The target is human ubiquitin-like protein 5, a small protein with a ubiquitin fold. The site of interest spans several strands and their neighboring loops, where aromatic side chains lie among charged ones.

Target sequence: MIEVVCNDRLGKKVRVKCNTDDTIGDLKKLIAAQTGTRWNKIVLKKWYTIFKDHVSLGDYEIHDGMNLELYYQ

The starting design is an 88-residue minibinder: GLEPLAQVFTLDGESYAEIGVKDKDTNEPEIAALLYIDKDNNLVVEQKAGAKLIEILPDGTIILELEETGAEFRITKVNNKVSVERIR

Here is the predicted structure of the unmutated complex.
Amino acid sequence: MIEVVCNDRLGKKVRVKCNTDDTIGDLKKLIAAQTGTRWNKIVLKKWYTIFKDHVSLGDYEIHDGMNLELYYQ
Amino acid sequence: GLEPLAQVFTLDGESYAEIGVKDKDTNEPEIAALLYIDKDNNLVVEQKAGAKLIEILPDGTIILELEETGAEFRITKVNNKVSVERIR
């Protein structure tokens, strides 16, 4: 189990406990539950990389404490 | 060492600039500032740790410095898009 830190454009942090076997889509659903938003309206990125829904956190090498960028469509 | 980074990008039709640093040891970037055009068509900055706002010019141009590297950037709005130029 790891914790990722999702930062929105206003500087608000959403901290999410998840597993490296989870997909990006699974992480979006966890974020949606905490924020009251729709998971399919969430975009996660890190600098040049926009994370694809079907890929696991582990395959993207996302680690405990990593900061992700959070945007809403 | 720390390497200054800057990029512009568009997401869902909105223009952004990111300014930050990359730690050469970890190769992981950290964002120090996010700039975008708000609903009133103004260039705005969301400062995070490591960015210092030097000046906002009368035309709305923003001058930022990365504290740890001393790099300076000029951020402008051109044709409703964010533009970034490193000036130091």

All structures and outcomes here are computed rather than measured, so real binding may differ.

At the start, the binder meets the target mostly through its first three strands. Binder L5, Q7, E18, P29 and I31 gather around target W47, while binder F9, L11 and Y16 lie against target Y71. Target R9 forms a salt bridge with binder E14 and touches binder L34 and Y36. Each round mutates the working design, the best so far, and is judged against it.

Round 1 combines L5W, F9K and E18I, which are predicted to reduce binding sharply. In the binder's first strand, L5 rested on target W47 and F9 on target K45 and Y71; in its second, E18 formed a salt bridge with that same lysine. The mutant has no reliable placement. Putting a positive charge near target K45 while removing its acidic partner could be costly, but the mutations cannot be judged separately.

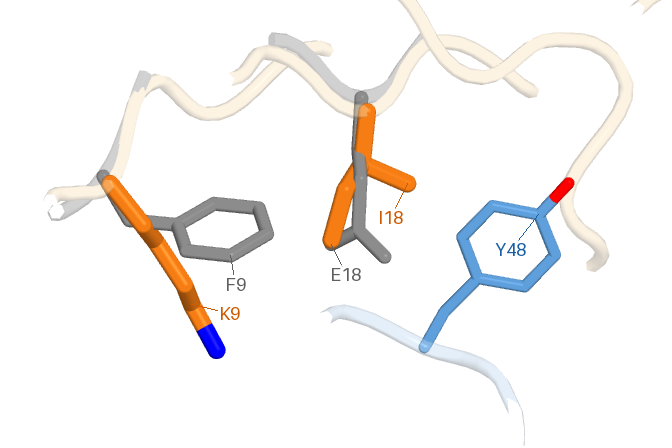
E18I and F9K near target Y48, with the earlier binder overlaid on the new pose, old side chains in gray, new ones in orange and target residues in blue. Each close-up shows one of several predicted models, with close polar atoms joined by dashes; the discussion ignores those that don't recur across predictions.

Round 2 tries Y16F, and the computed outcome is essentially no change. Without its hydroxyl, this second-strand residue loses a hydrogen bond to target R9, but the ring lies against both R9 and Y71 of the target. That suggests the hydroxyl is dispensable. The starting design stays.

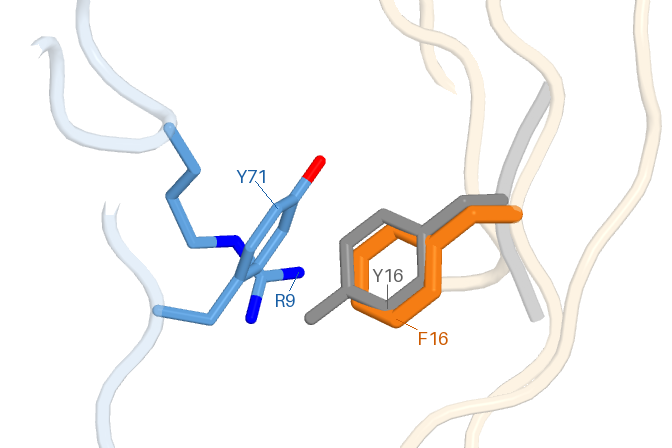
Y16F beside target R9 and Y71.

After Y16F and E18Q in round 3, the binder is expected to bind far more loosely. The pair removes the hydroxyl that bonded to target R9 and the charge that paired with target K45, and no convincing complex emerges. Since Y16F alone was neutral, adding E18Q appears to be the trouble in this background. Neither is kept.

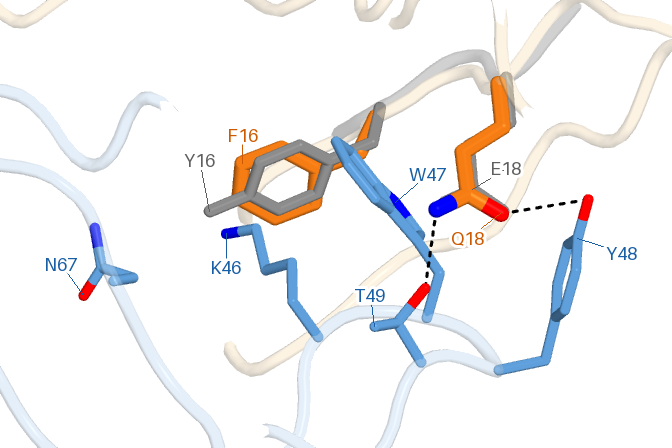
E18Q and Y16F near target K46, W47, Y48 and N67, with the earlier binder overlaid on the new pose.

In round 4, K81E boosts predicted binding. The position lies in the binder's eighth strand, and neither side chain makes steady contact with the target, so the contacts do not explain the gain. K81E enters the working design.

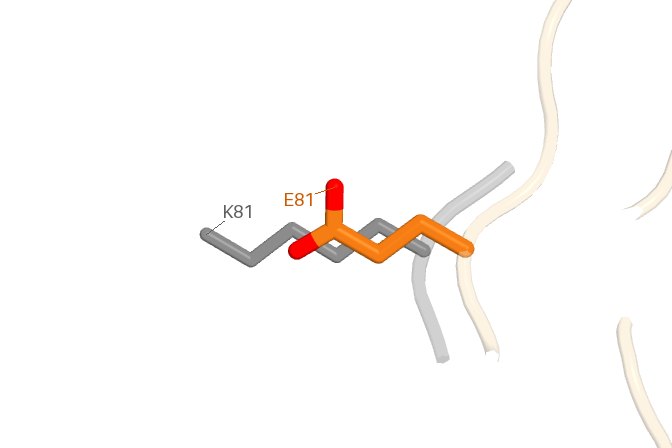
K81E, with no target residue close enough to be drawn.

Round 5 pairs Y16V with I31N, and the modelled result is a large loss. Binder Y16 had touched target R9 and Y71, and I31, in the third strand, target W47 and E69. Valine lacks the ring's reach and asparagine puts a polar group beside the tryptophan. Either might hurt, but the new arrangement is too uncertain to tell, and both are dropped.

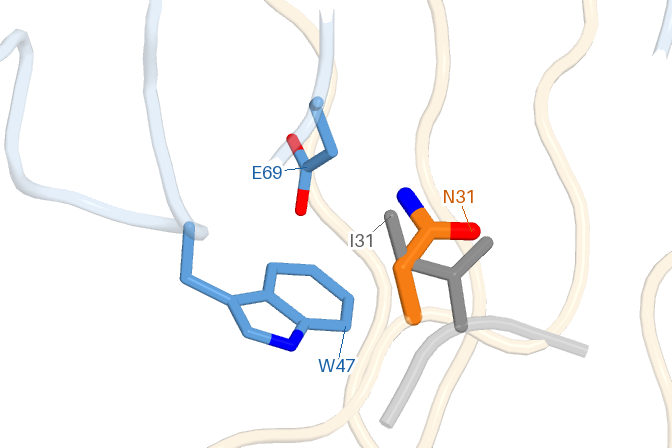
I31N beside target W47 and E69.

After round 6's Y16W and E46D, predicted binding is much weaker, and the pair is discarded. No dependable pose shows what happens. Tryptophan may be too bulky for the space by target R9 and Y71, while aspartate shortens a fourth-strand side chain that leaned on target L10.

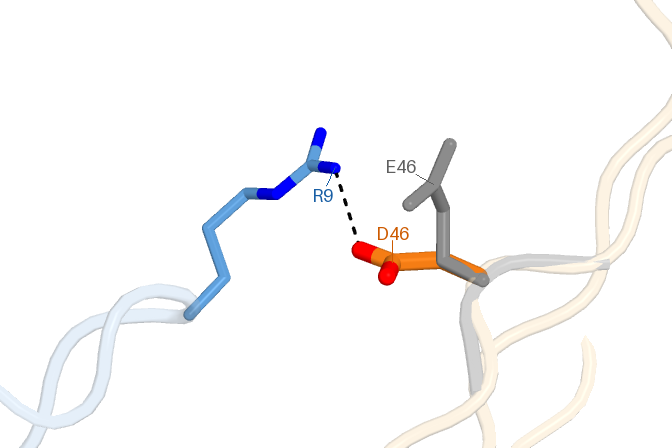
E46D near target R9, with the earlier binder overlaid on the new pose.

Round 7 brings E18Q, K24T and I31A, which together improve predicted binding. Binder E18 had paired with target K45 but also sat near the like charge of target E69. Neutral Q18 hydrogen-bonds to that glutamate instead and stays against target W47, plausibly relieving a repulsion. Binder A31 only grazes the tryptophan, and loop position 24 has no steady contact before or after.

All three are carried forward, though none can claim the credit alone. E18Q was also part of the loss in round 3, so its effect seems to depend on the surrounding sequence.

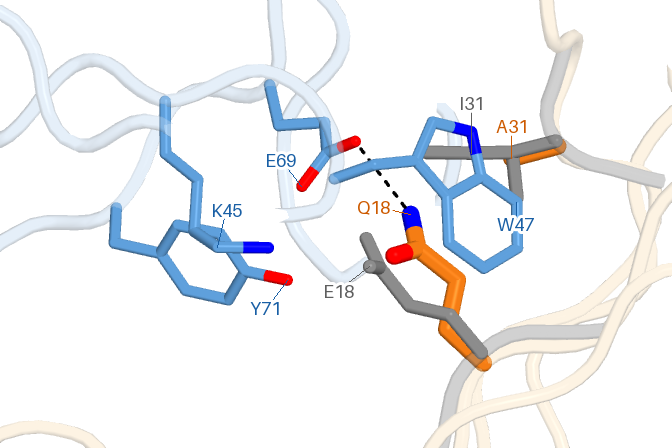
E18Q and I31A among target K45, W47, E69 and Y71.

Round 8 tests Q7F, Q18L and E28D, and the expected outcome is a steep drop in binding. Binder Q7 had lain against target W47 and Y48, while binder Q18 and E28 hydrogen-bonded to target E69 and H63, respectively. Leucine cannot make such a bond, aspartate may fall short, and phenylalanine may crowd the target's rings. These remain guesses, as the mutant cannot be placed with confidence. It is set aside.

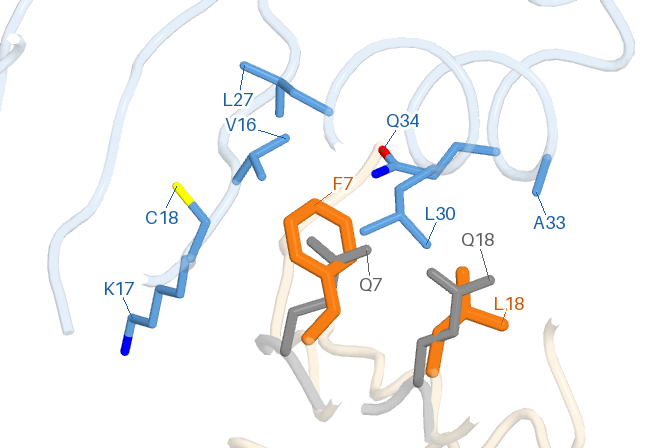
Q7F and Q18L near target V16, K17, C18 and L30, with the earlier binder overlaid on the new pose.

After Y36Q in round 9, the binder is predicted to bind more loosely. The third-strand tyrosine lay against target R9, and glutamine hydrogen-bonds to it instead. New contacts appear elsewhere, but binder E46 lets go of target R9 and L10. A broad ring may suit the arginine's flat end better than an extra hydrogen bond does. The tyrosine stays.

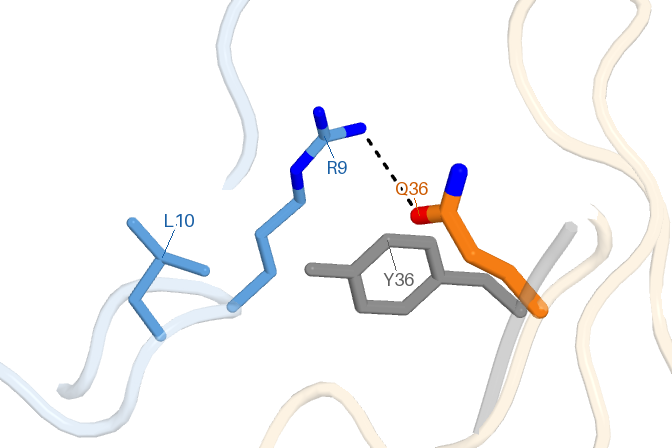
Y36Q beside target R9 and L10.

In round 10, Y16F and E72L strengthen computed binding. Binder F16 gives up the hydrogen bond to target R9 and rests against target R9 and Y71, while binder E28 gains a salt bridge with target K46. Position 72, in the binder's seventh strand, has no steady target contact either way. Y16F was neutral earlier and E72L is not tested alone, so the source of the gain is unclear.

Both join the working design. It now contains F16 and Q18, the very pair that fared so poorly in round 3.

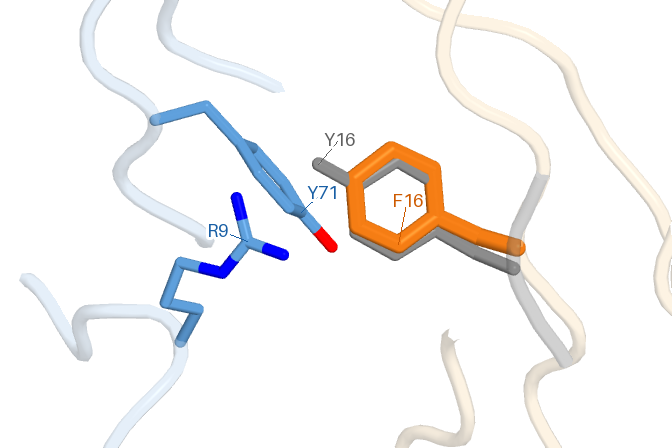
Y16F with target R9 and Y71.

Round 11 makes L11I, with no real change in predicted engagement of the target. This first-strand residue keeps its contact with target Y71 and adds target V43, while polar contacts elsewhere come and go. Either branched hydrophobic side chain seems to serve, and the working design retains leucine.

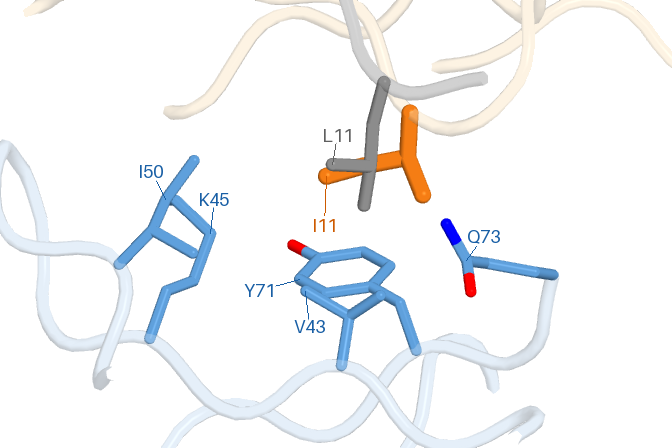
L11I among target V43, K45, I50, Y71 and Q73.

After Q18F and L34Y in round 12, the binder is expected to hold on far less tightly. In the working design, Q18 hydrogen-bonds to target K45 and E69, and third-strand L34 touches target R9 and Y71. Phenylalanine cannot supply those bonds, and tyrosine may overfill the leucine's space, though there is no trustworthy pose to check. Neither is adopted.

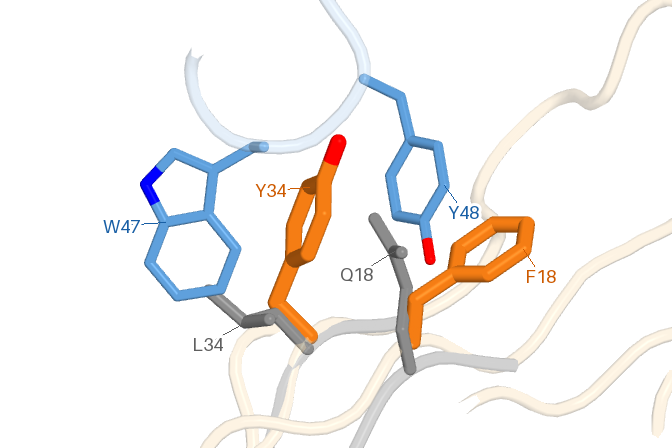
Q18F and L34Y near target W47 and Y48, with the earlier binder overlaid on the new pose.

Round 13's E30S reduces modelled binding. In the working design, this third-strand glutamate forms a salt bridge with target K46 and a hydrogen bond with target N67. Short, neutral serine makes neither and merely brushes target W47. The hydrogen bonds from binder E28 to target H63 and from the backbone of binder P29 to target K46 also vanish, suggesting that the glutamate steadies this whole stretch. It is retained.

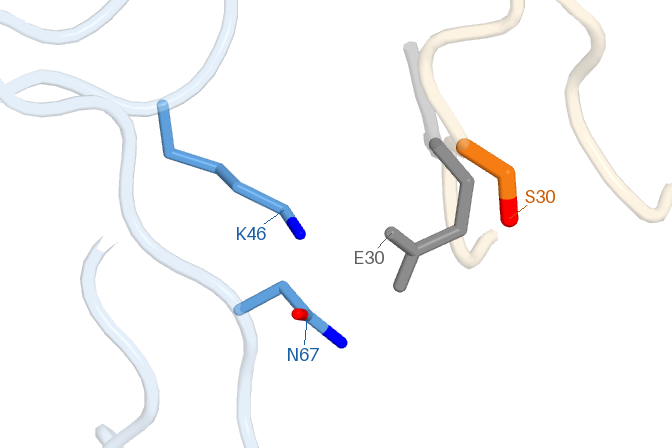
E30S beside target K46 and N67.

Round 14 combines L5I, F16E and I19F, and the computed outcome is a heavy loss. Binder L5 had rested on target W47, which binder I19 only skimmed, and binder F16 had covered target R9 and Y71. Glutamate could in principle pair with the arginine, but it sacrifices the ring. With no settled pose, the blame cannot be divided, and all three are dropped.

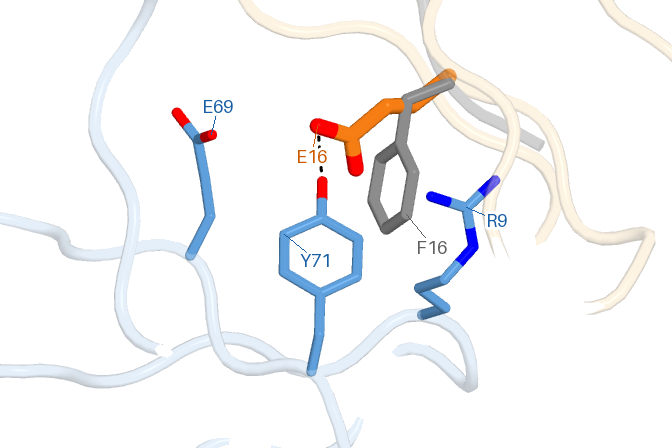
F16E near target R9, E69 and Y71, with the earlier binder overlaid on the new pose.

After L5F and Y36L in round 15, modelled binding is far weaker. The mutations enlarge a side chain that touched target W47 and remove a ring from target R9, leaving the binder's position uncertain. The result fits round 9's hint that binder Y36 is useful, although L5F could equally be responsible. The working design stands.

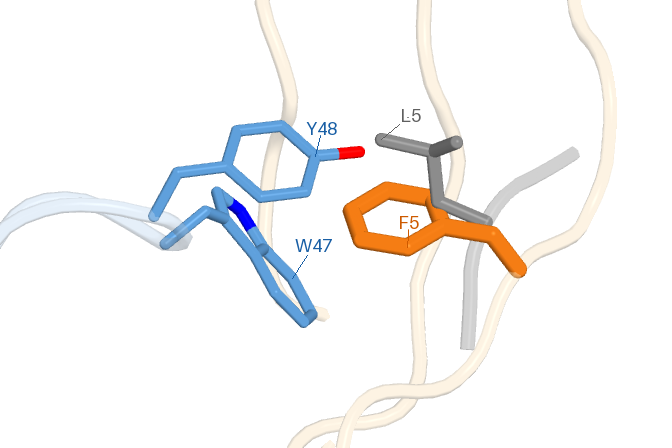
L5F beside target W47 and Y48.

In round 16, E14W and K48S greatly reduce predicted binding. Second-strand E14 formed a salt bridge with target R9, which tryptophan hardly reaches. Binder K48, in a loop, only brushed target N7, D8 and G11, and serine makes no steady contact. The lost salt bridge is the likelier cause, though it is not isolated. Neither mutation is kept.

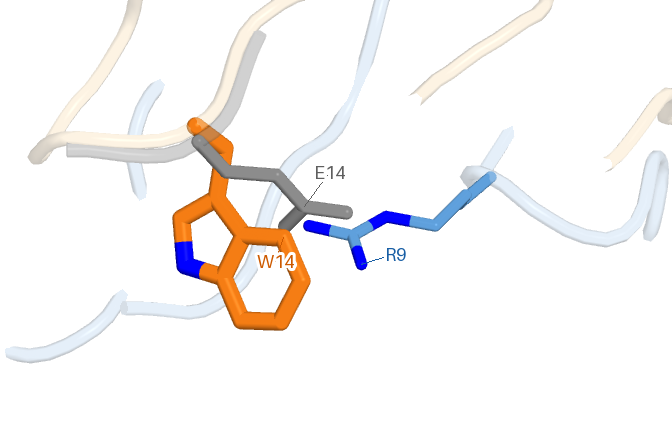
E14W beside target R9.

The best design overall is the one from round 10, carrying Y16F, E18Q, K24T, I31A, E72L and K81E. It is predicted to bind far better than the starting design, with moderate confidence in its modelled interface.

Final sequence: GLEPLAQVFTLDGESFAQIGVKDTDTNEPEAAALLYIDKDNNLVVEQKAGAKLIEILPDGTIILELEETGALFRITKVNNEVSVERIR

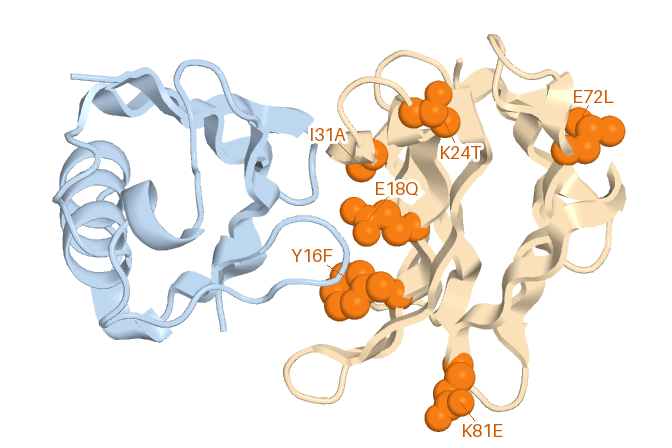
The final complex, with the target in pale blue, the binder in pale orange and side chains that differ from the start as orange spheres.

The predictions favor a binder that covers the target's exposed rings with fitted, largely nonpolar surfaces. Binder L5, Q7 and P29 lie against target W47, while binder F9, F16, L34 and either leucine or isoleucine at 11 meet target Y71. Around target R9, they favor glutamate at binder position 14, phenylalanine or tyrosine at 16, and tyrosine at 36.

The favored polar partners follow the local charge: neutral glutamine at binder position 18, given the accompanying mutations, between target K45 and E69, and glutamates at binder positions 28 and 30 beside target K46. The clearest things to avoid are trimming binder E30 to serine and trading binder Y36 for glutamine. More tentatively, since the evidence comes from combined mutations, the predictions disfavor losing the binder's acid at 14, placing aromatic bulk at 5, making 18 hydrophobic, or straying from a single ring at 16.